# Mutations in a minibinder against Immunity protein 50

The site addressed here on Immunity protein 50, from the Telluria group, poses a mixed chemical problem. Its strands and loops set aromatic rings beside acidic and basic side chains, so a binder must cover nonpolar surface without stranding the neighbouring polar groups. Every structure and binding outcome below is a computed prediction, and none has been measured.

Target sequence, possibly one domain of the protein: MDERFLNWIEYLDNKAALANPFGGRSPSLDRLHLAQIVIGQAGDFHVSLNFAELPEPSPGRWAENGNDSVQLRLSFFDLNKLSISGAAHEGNLDVAASFGPDGQFKISSNQFNVELRYAYVSAALYPFNSAVFEEPKDWYRR

Starting 77-residue binder: SRYELIEFLRRLLRRLAEGDEPGVQILPLSPEEAEELFEELGIDAEVEEDDDDDGYVVFRATRPNGSVFRIIVFKDR

Predicted starting complex, target first:
Amino acid sequence: MDERFLNWIEYLDNKAALANPFGGRSPSLDRLHLAQIVIGQAGDFHVSLNFAELPEPSPGRWAENGNDSVQLRLSFFDLNKLSISGAAHEGNLDVAASFGPDGQFKISSNQFNVELRYAYVSAALYPFNSAVFEEPKDWYRR
Amino acid sequence: SRYELIEFLRRLLRRLAEGDEPGVQILPLSPEEAEELFEELGIDAEVEEDDDDDGYVVFRATRPNGSVFRIIVFKDR
């Protein structure tokens, strides 16, 4: 059952931040909603990807606090390739994401694609309630 | 290597401190490593949030010009 012990969390430079909440498993990145892309002033690249529902396993306190979803924020640093192509129309933001060898990361959909190569990557998780139109934690809007 | 990552983050933090744009960075550092870099670089940062359940710390760094940026780090990286 080696495939169930997912490897994409192993690519992170802060892997315990995700391995601990997810019990050592990497949730599937095959069906996500792309909520945000940010190109930072230092050439850093960030994406916010919403899971459709809380992955299993996940901390019980998230559901106890009224959350039914979680956002994955990936932050990529020291890029030597960034390609963004296609059309970001409504409906093209249902995406799959994947990590590959040698610092490769991709986001794919029907008509919208991102490909990059990075030296370092960190991640954060933000549980949220999809029925509430306000995000509970949103310090990156400032 | 860890050394190369820390050298990169030192350069990144210096660049952020010299700017004026708001921003949030999720960095692969422990809170202790972040505080050491802030002290080394002369960055005026304070703990804004310390969440024991989700295991992270948010630092708010204030630049000499009064603008701020934020650094999020995890206690177990």

In the starting model, the binder's first helix lies against target Phe77 and Tyr120, its first strand runs past target Ser122 and Ala124, and an acidic loop reaches target Arg61. All mutations are in the binder. Each trial is made from, and compared with, the best design so far, initially the starting sequence.

## Trial 1: Asp54→Phe

Against the target, the Asp54→Phe variant is predicted to perform far worse than the starting design. Asp54, in the acidic loop, forms a salt bridge with target Arg61 and a hydrogen bond to Trp62. Phenylalanine's side chain can make neither, and the binder shifts: the new residue rests on target Glu134 and Lys137, with backbone hydrogen bonds to Arg73 and Tyr126. The aspartate probably helps hold the original pose, and it is retained.

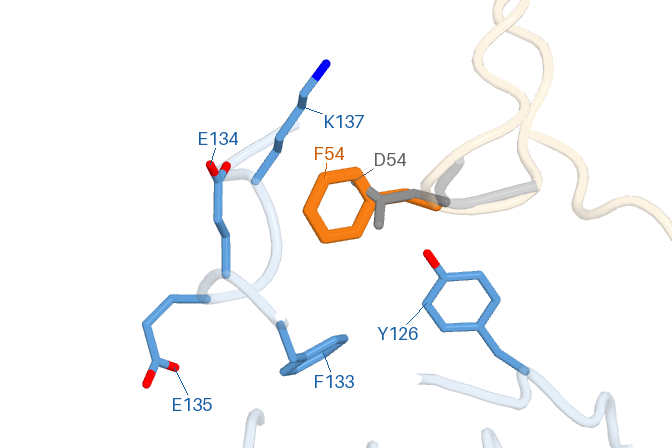
Asp54→Phe near target Tyr126, Glu134 and Lys137, with the old binder laid onto the new pose and the old side chain in gray, the new in orange and target residues in blue. Throughout, dashed lines are the polar contacts of just the one model drawn; the text goes by what most predictions agree on, which may be fewer bonds.

## Trial 2: Leu5→Glu and Tyr56→Ala

With Leu5→Glu and Tyr56→Ala, predicted binding deteriorates sharply, and the binder cannot be placed reliably. Leu5, in the first helix, lies against target Tyr120, whereas Tyr56, in the third strand, has no lasting target contact. A carboxylate may suit that aromatic surface poorly, or removing the binder's tyrosine ring may weaken its fold. Neither mutation is kept.

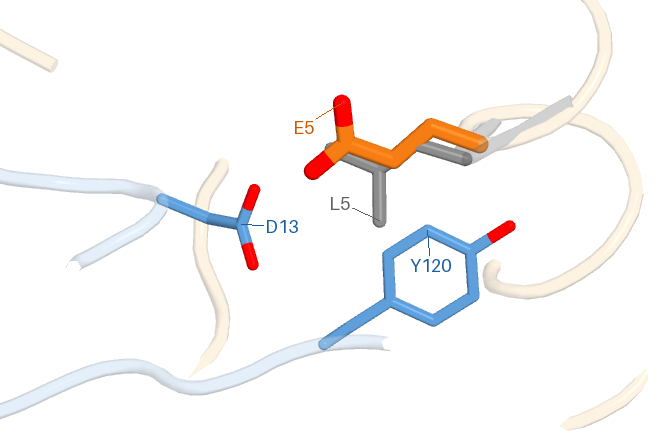
Leu5→Glu near target Asp13 and Tyr120, with the variant laid onto the earlier pose.

## Trial 3: Arg11→Gln

Arg11→Gln is expected to make the binder bind the target worse. Neither side chain at this first-helix position touches the target consistently, and the only contact change is that binder Arg70 comes to rest on target Arg142. The contacts do not explain the decline. Arg11 stays.

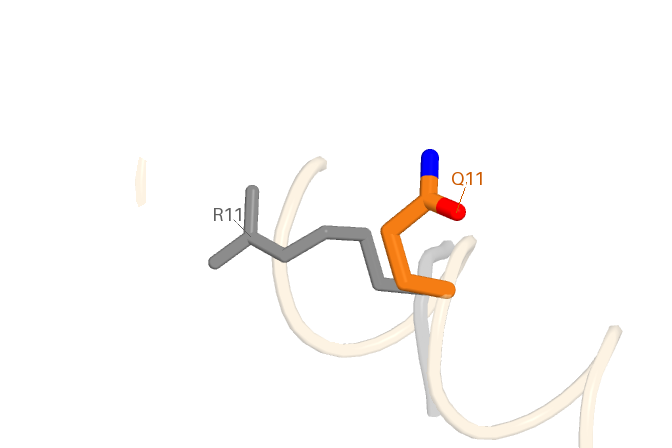
Arg11→Gln, with no target residue close enough to be drawn.

## Trial 4: Leu27→Thr and Val58→Phe

The variant carrying Leu27→Thr and Val58→Phe is predicted to perform far worse than the best design so far, with no dependable pose. Leu27, in the first strand, sits against target Phe77, and the shorter, more polar threonine would probably cover that ring less well. Val58, in the third strand, makes no regular target contact, but a phenylalanine there could crowd the binder's own structure. Both mutations are dropped.

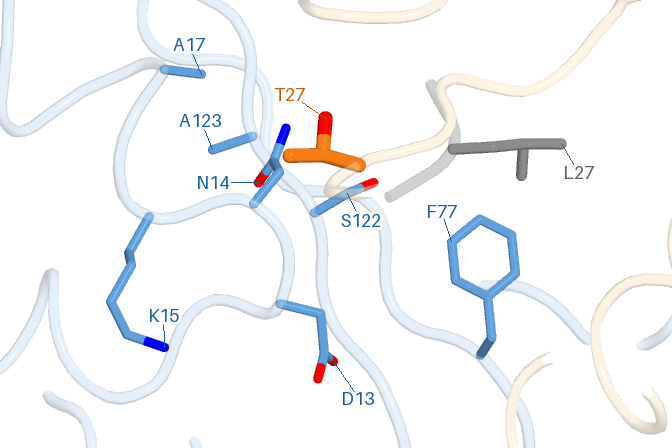
Leu27→Thr near target Asp13, Phe77 and Ser122, with the variant laid onto the earlier pose.

## Trial 5: Glu4→Asp and Pro28→Lys

After Glu4→Asp and Pro28→Lys, computed binding falls steeply and the binder's position becomes uncertain. Glu4, in the first helix, only grazes target Tyr120, while Pro28, just beyond the first strand, nestles against target Asp13 and Ser122. Lysine could in principle pair with that aspartate, but it lacks proline's compact, rigid ring. The two effects cannot be separated, and neither mutation is adopted.

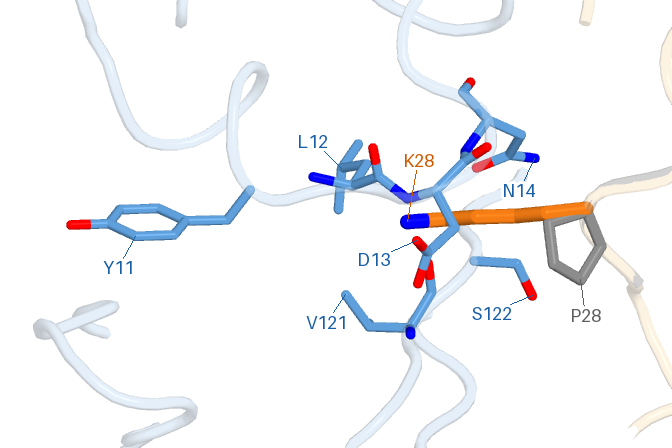
Pro28→Lys near target Asp13, Asn14 and Ser122, with the variant laid onto the earlier pose.

## Trial 6: Pro28→Thr

Pro28→Thr is predicted to make the binder bind far worse, again without a reliable pose. This mutation isolates position 28, where a small polar residue now fares poorly, as the long charged one did in its pair. The likely reason is that proline both fits against target Asp13 and Ser122 and restrains the backbone where the strand ends. It remains in place.

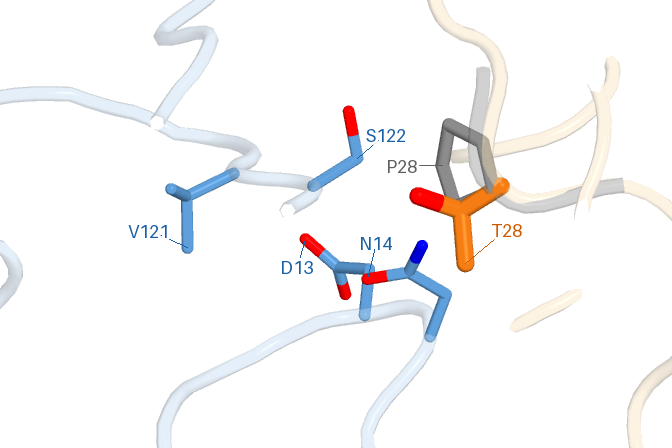
Pro28→Thr near target Asp13, Val121 and Ser122, with the variant laid onto the earlier pose.

## Trial 7: Leu12→Tyr

Against the target, the Leu12→Tyr variant is predicted to outperform the best design so far. Leucine at this first-helix position touches only target Phe77. Tyrosine keeps that contact, extends to target Ala42 and Asp44, and hydrogen-bonds to the aspartate. Binder Gln25 switches its hydrogen bond from target Asp44 to His46, and binder Glu21 loses its bond to target Gln41. A ring tipped with a hydroxyl appears well suited to this boundary between nonpolar and acidic surface. Tyr12 is carried forward.

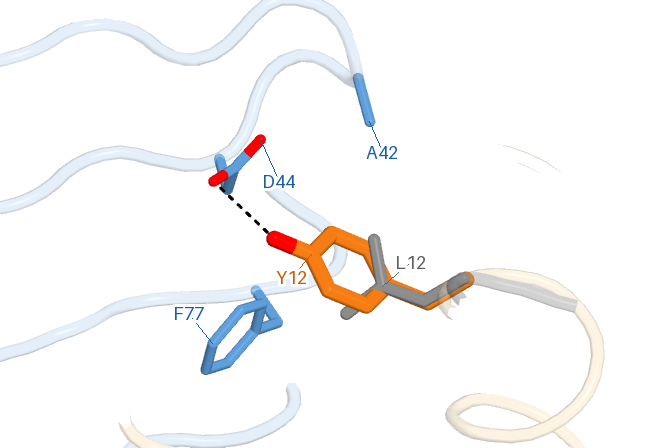
Leu12→Tyr with target Ala42, Asp44 and Phe77.

## Trial 8: Phe8→Tyr and Asp54→Phe

With Phe8→Tyr and Asp54→Phe, modelled binding deteriorates greatly versus the Tyr12 design. In the first helix, Tyr8 preserves phenylalanine's contacts with target Phe77, Asp78 and Tyr120 and adds a hydrogen bond to the Asp78 backbone. Phe54 exchanges the salt bridge to target Arg61 for packing against Trp62 and Pro127. Given its result alone in trial 1, Asp54→Phe is the likelier cause. The pair is discarded.

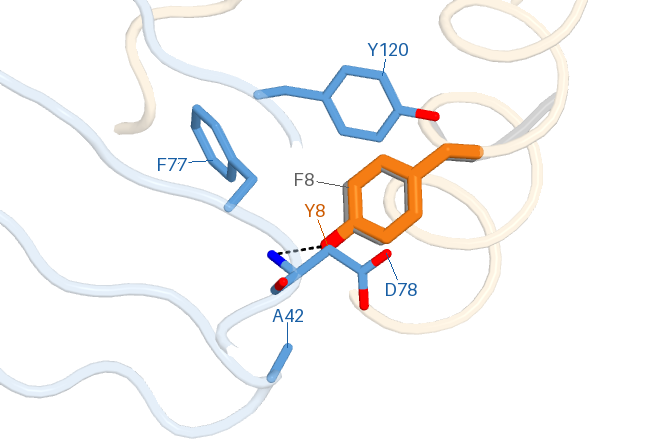
Phe8→Tyr with target Ala42, Phe77, Asp78 and Tyr120.

## Trial 9: Leu9→Phe and Gly23→Met

Together, Leu9→Phe and Gly23→Met are expected to make the binder bind the target better. Leu9, in the first helix, has no persistent target contact, but phenylalanine reaches target Phe77 and Tyr120. Loop position 23 makes no stable contact as either glycine or methionine. Binder Glu4 gains a backbone hydrogen bond to target Tyr120, binder Glu21 regains its bond to target Gln41, and binder Arg77 leaves target Asn14. Added aromatic packing is a plausible explanation, although methionine could also help by restricting the loop. Both mutations are carried forward.

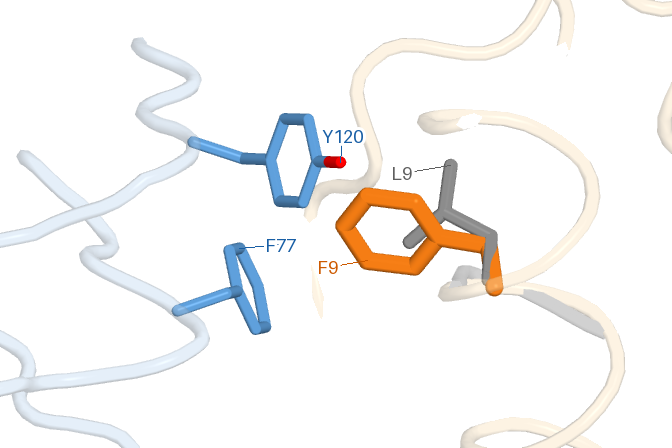
Leu9→Phe with target Phe77 and Tyr120.

## Trial 10: Phe8→Tyr and Asp53→Glu

The variant with Phe8→Tyr and Asp53→Glu is predicted to perform on par with the best design so far. Tyr8 again adds a hydrogen bond to the backbone of target Asp78. In the acidic loop, Glu53 still lies against target Arg61 but replaces a backbone hydrogen bond to it with a salt bridge. These conservative mutations may each matter little, or they may offset one another. Neither is taken up.

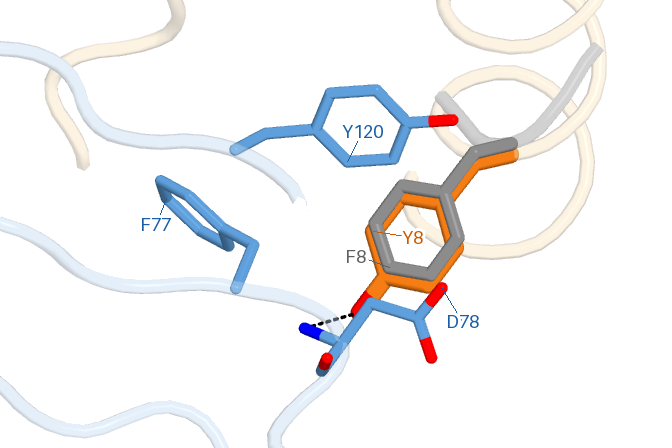
Phe8→Tyr with target Phe77, Asp78 and Tyr120.

## Trial 11: Leu5→Arg and Ile26→Thr

With Leu5→Arg and Ile26→Thr, predicted binding declines. Leu5 by now touches target Asp13 as well as Tyr120, and arginine keeps only the tyrosine contact, forming no salt bridge to the aspartate. In the first strand, Thr26 retains the backbone hydrogen bond to target Ser122 and the contact with Ala124, but loses isoleucine's packing against Arg73. Binder Glu21 also loses its bond to target Gln41. Reduced nonpolar contact at either mutated position could be responsible, and both original residues stay.

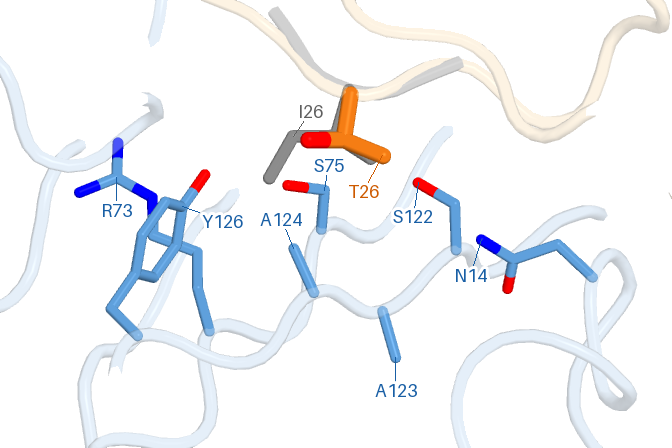
Ile26→Thr with target Arg73, Ser122 and Ala124.

## Trial 12: Leu27→Arg and Val58→Ala

Leu27→Arg and Val58→Ala are predicted to make the binder bind far worse, leaving its placement unresolved. Arginine puts a charge where leucine covers target Phe77. Val58 only brushes target Trp139, but shortening it might loosen the binder's fold. As in trial 4, both positions change at once, so neither can be singled out. The variant is set aside.

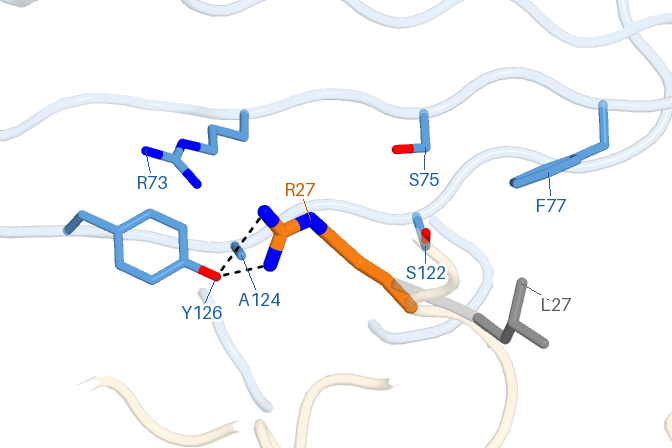
Leu27→Arg with target Arg73, Ser75, Phe77 and Ser122.

## Trial 13: Val24→Lys and Asp54→Trp

Against the target, the variant bearing Val24→Lys and Asp54→Trp is predicted to perform far worse than the best design so far. In the loop before the first strand, Lys24 trades valine's packing on target Trp139 and Tyr140 for a salt bridge with Asp138. Trp54 lies against target Arg61, Trp62 and Arg142 but cannot form aspartate's salt bridge. The result fits a need for negative charge at position 54, though the lost valine contacts may contribute. Neither mutation is kept.

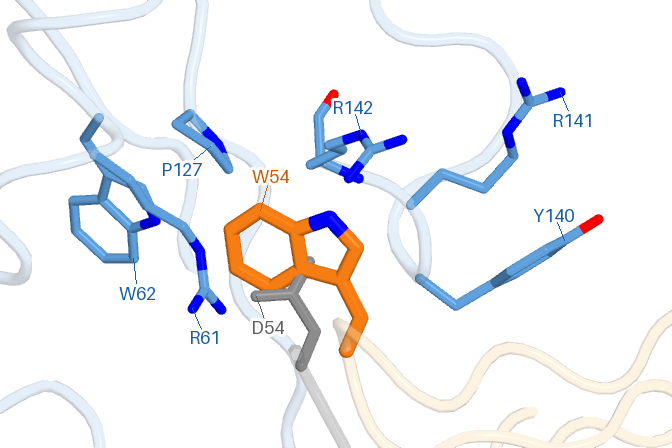
Asp54→Trp with target Arg61, Trp62, Pro127 and Arg142.

## Trial 14: Phe9→Ile and Asp54→Phe

With Phe9→Ile and Asp54→Phe, computed binding drops markedly and no trustworthy pose emerges. The pair removes both the ring that meets target Phe77 and Tyr120 and the carboxylate that pairs with target Arg61. Because Asp54→Phe is already very unfavorable alone, this trial says little about isoleucine at position 9. The best design so far is unchanged.

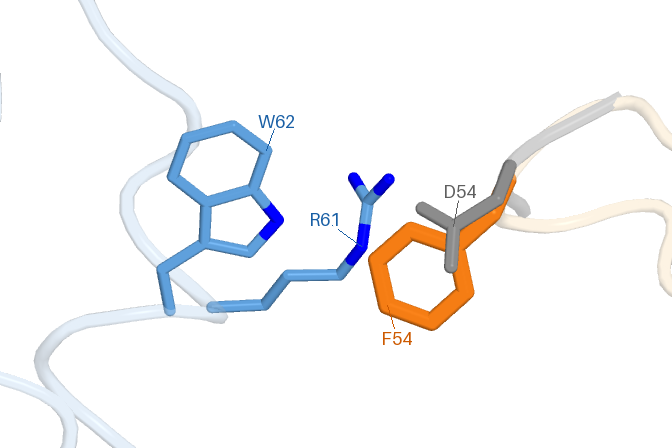
Asp54→Phe near target Arg61 and Trp62, with the variant laid onto the earlier pose.

## Trial 15: Gln25→Asn and Asp54→Tyr

Gln25→Asn and Asp54→Tyr are expected to make the binder bind the target much worse. Gln25, in the first strand, hydrogen-bonds to target His46, whereas the shorter asparagine only skims Asp44 and His46. Tyr54 makes glancing contact around target Arg61 and Trp62, and its hydroxyl is apparently no substitute for a charge. Binder Glu21 also loses its bond to target Gln41. Both mutations are dropped.

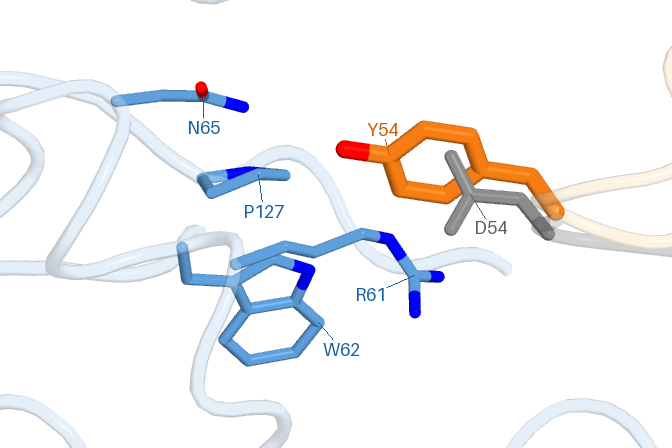
Asp54→Tyr with target Arg61, Trp62, Asn65 and Pro127.

## Trial 16: Gln25→Met and Leu27→Gln

The variant with Gln25→Met and Leu27→Gln is predicted to perform far worse than the best design so far, and it adopts a different pose. The hydrogen bond to target His46 and the packing on Phe77 disappear. Instead, Met25 rests on target Val38 and pairs backbone to backbone with Ile37 and Ile39, while Gln27 pairs with Ile39. Reversing the strand's polar and nonpolar positions probably spoils its match to the original surface. Gln25 and Leu27 are retained.

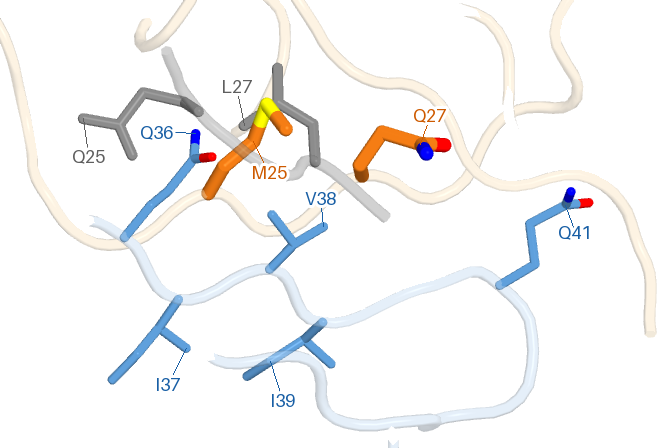
Gln25→Met and Leu27→Gln near target Ile37, Val38 and Ile39, with the old binder laid onto the new pose.

## Trial 17: Phe8→Tyr and Ile72→Lys

With Phe8→Tyr and Ile72→Lys, predicted binding improves over the best design so far. Tyr8 keeps the ring contacts and adds its hydrogen bond to the backbone of target Asp78. In the fourth strand, Lys72 exchanges isoleucine's contact with target Trp139 for a salt bridge with Asp138. Binder Met23 gains contacts with target Val38 and Arg73, binder Asp20 replaces Glu21 in bonding to target Gln41, and binder Val24 leaves target Tyr140. Tyr8 brought no net gain in trial 10, which points toward the lysine, but neither mutation is tested alone. Both are kept.

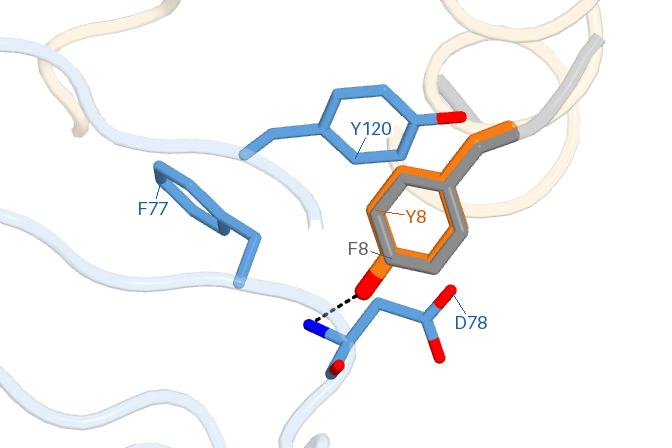
Phe8→Tyr with target Phe77, Asp78 and Tyr120.

## The resulting design

The best design overall comes from trial 17 and carries Phe8→Tyr, Leu9→Phe, Leu12→Tyr, Gly23→Met and Ile72→Lys. It is predicted to bind far better than the starting design, with a confidently modelled interface.

Final sequence: SRYELIEYFRRYLRRLAEGDEPMVQILPLSPEEAEELFEELGIDAEVEEDDDDDGYVVFRATRPNGSVFRIKVFKDR

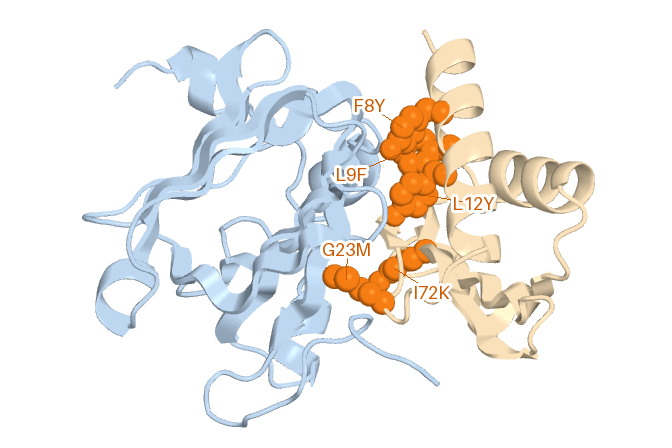
The whole final complex, with the target in pale blue, the binder in pale orange and side chains that differ from the start as orange spheres.

## What this target wants from a binder

The predictions favor aromatic and aliphatic cover over target Phe77 and Tyr120, supplied by binder Leu5, Tyr8, Phe9, Tyr12 and Leu27. Tyr12, whose hydroxyl reaches target Asp44, is the only gain traced to a single mutation. Along the first strand, the favored pattern is a polar Gln25 long enough to reach target His46, nonpolar Ile26 and Leu27, and then a rigid Pro28 against target Asp13 and Ser122.

Around this patch, the models favor matched charges: an aspartate at binder position 54 for target Arg61 and, less certainly, a lysine at position 72 for target Asp138. In the final model, binder Glu48 and Glu49 also form salt bridges with target Arg141.

The predictions argue most clearly against an aromatic residue at position 54 and against replacing Pro28. Polar or charged residues at positions 5, 26 and 27 also fare poorly, although each is seen only alongside another mutation. Even a residue without lasting target contact can matter, as Arg11 shows, and a new hydrogen bond or salt bridge does not by itself ensure better predicted binding.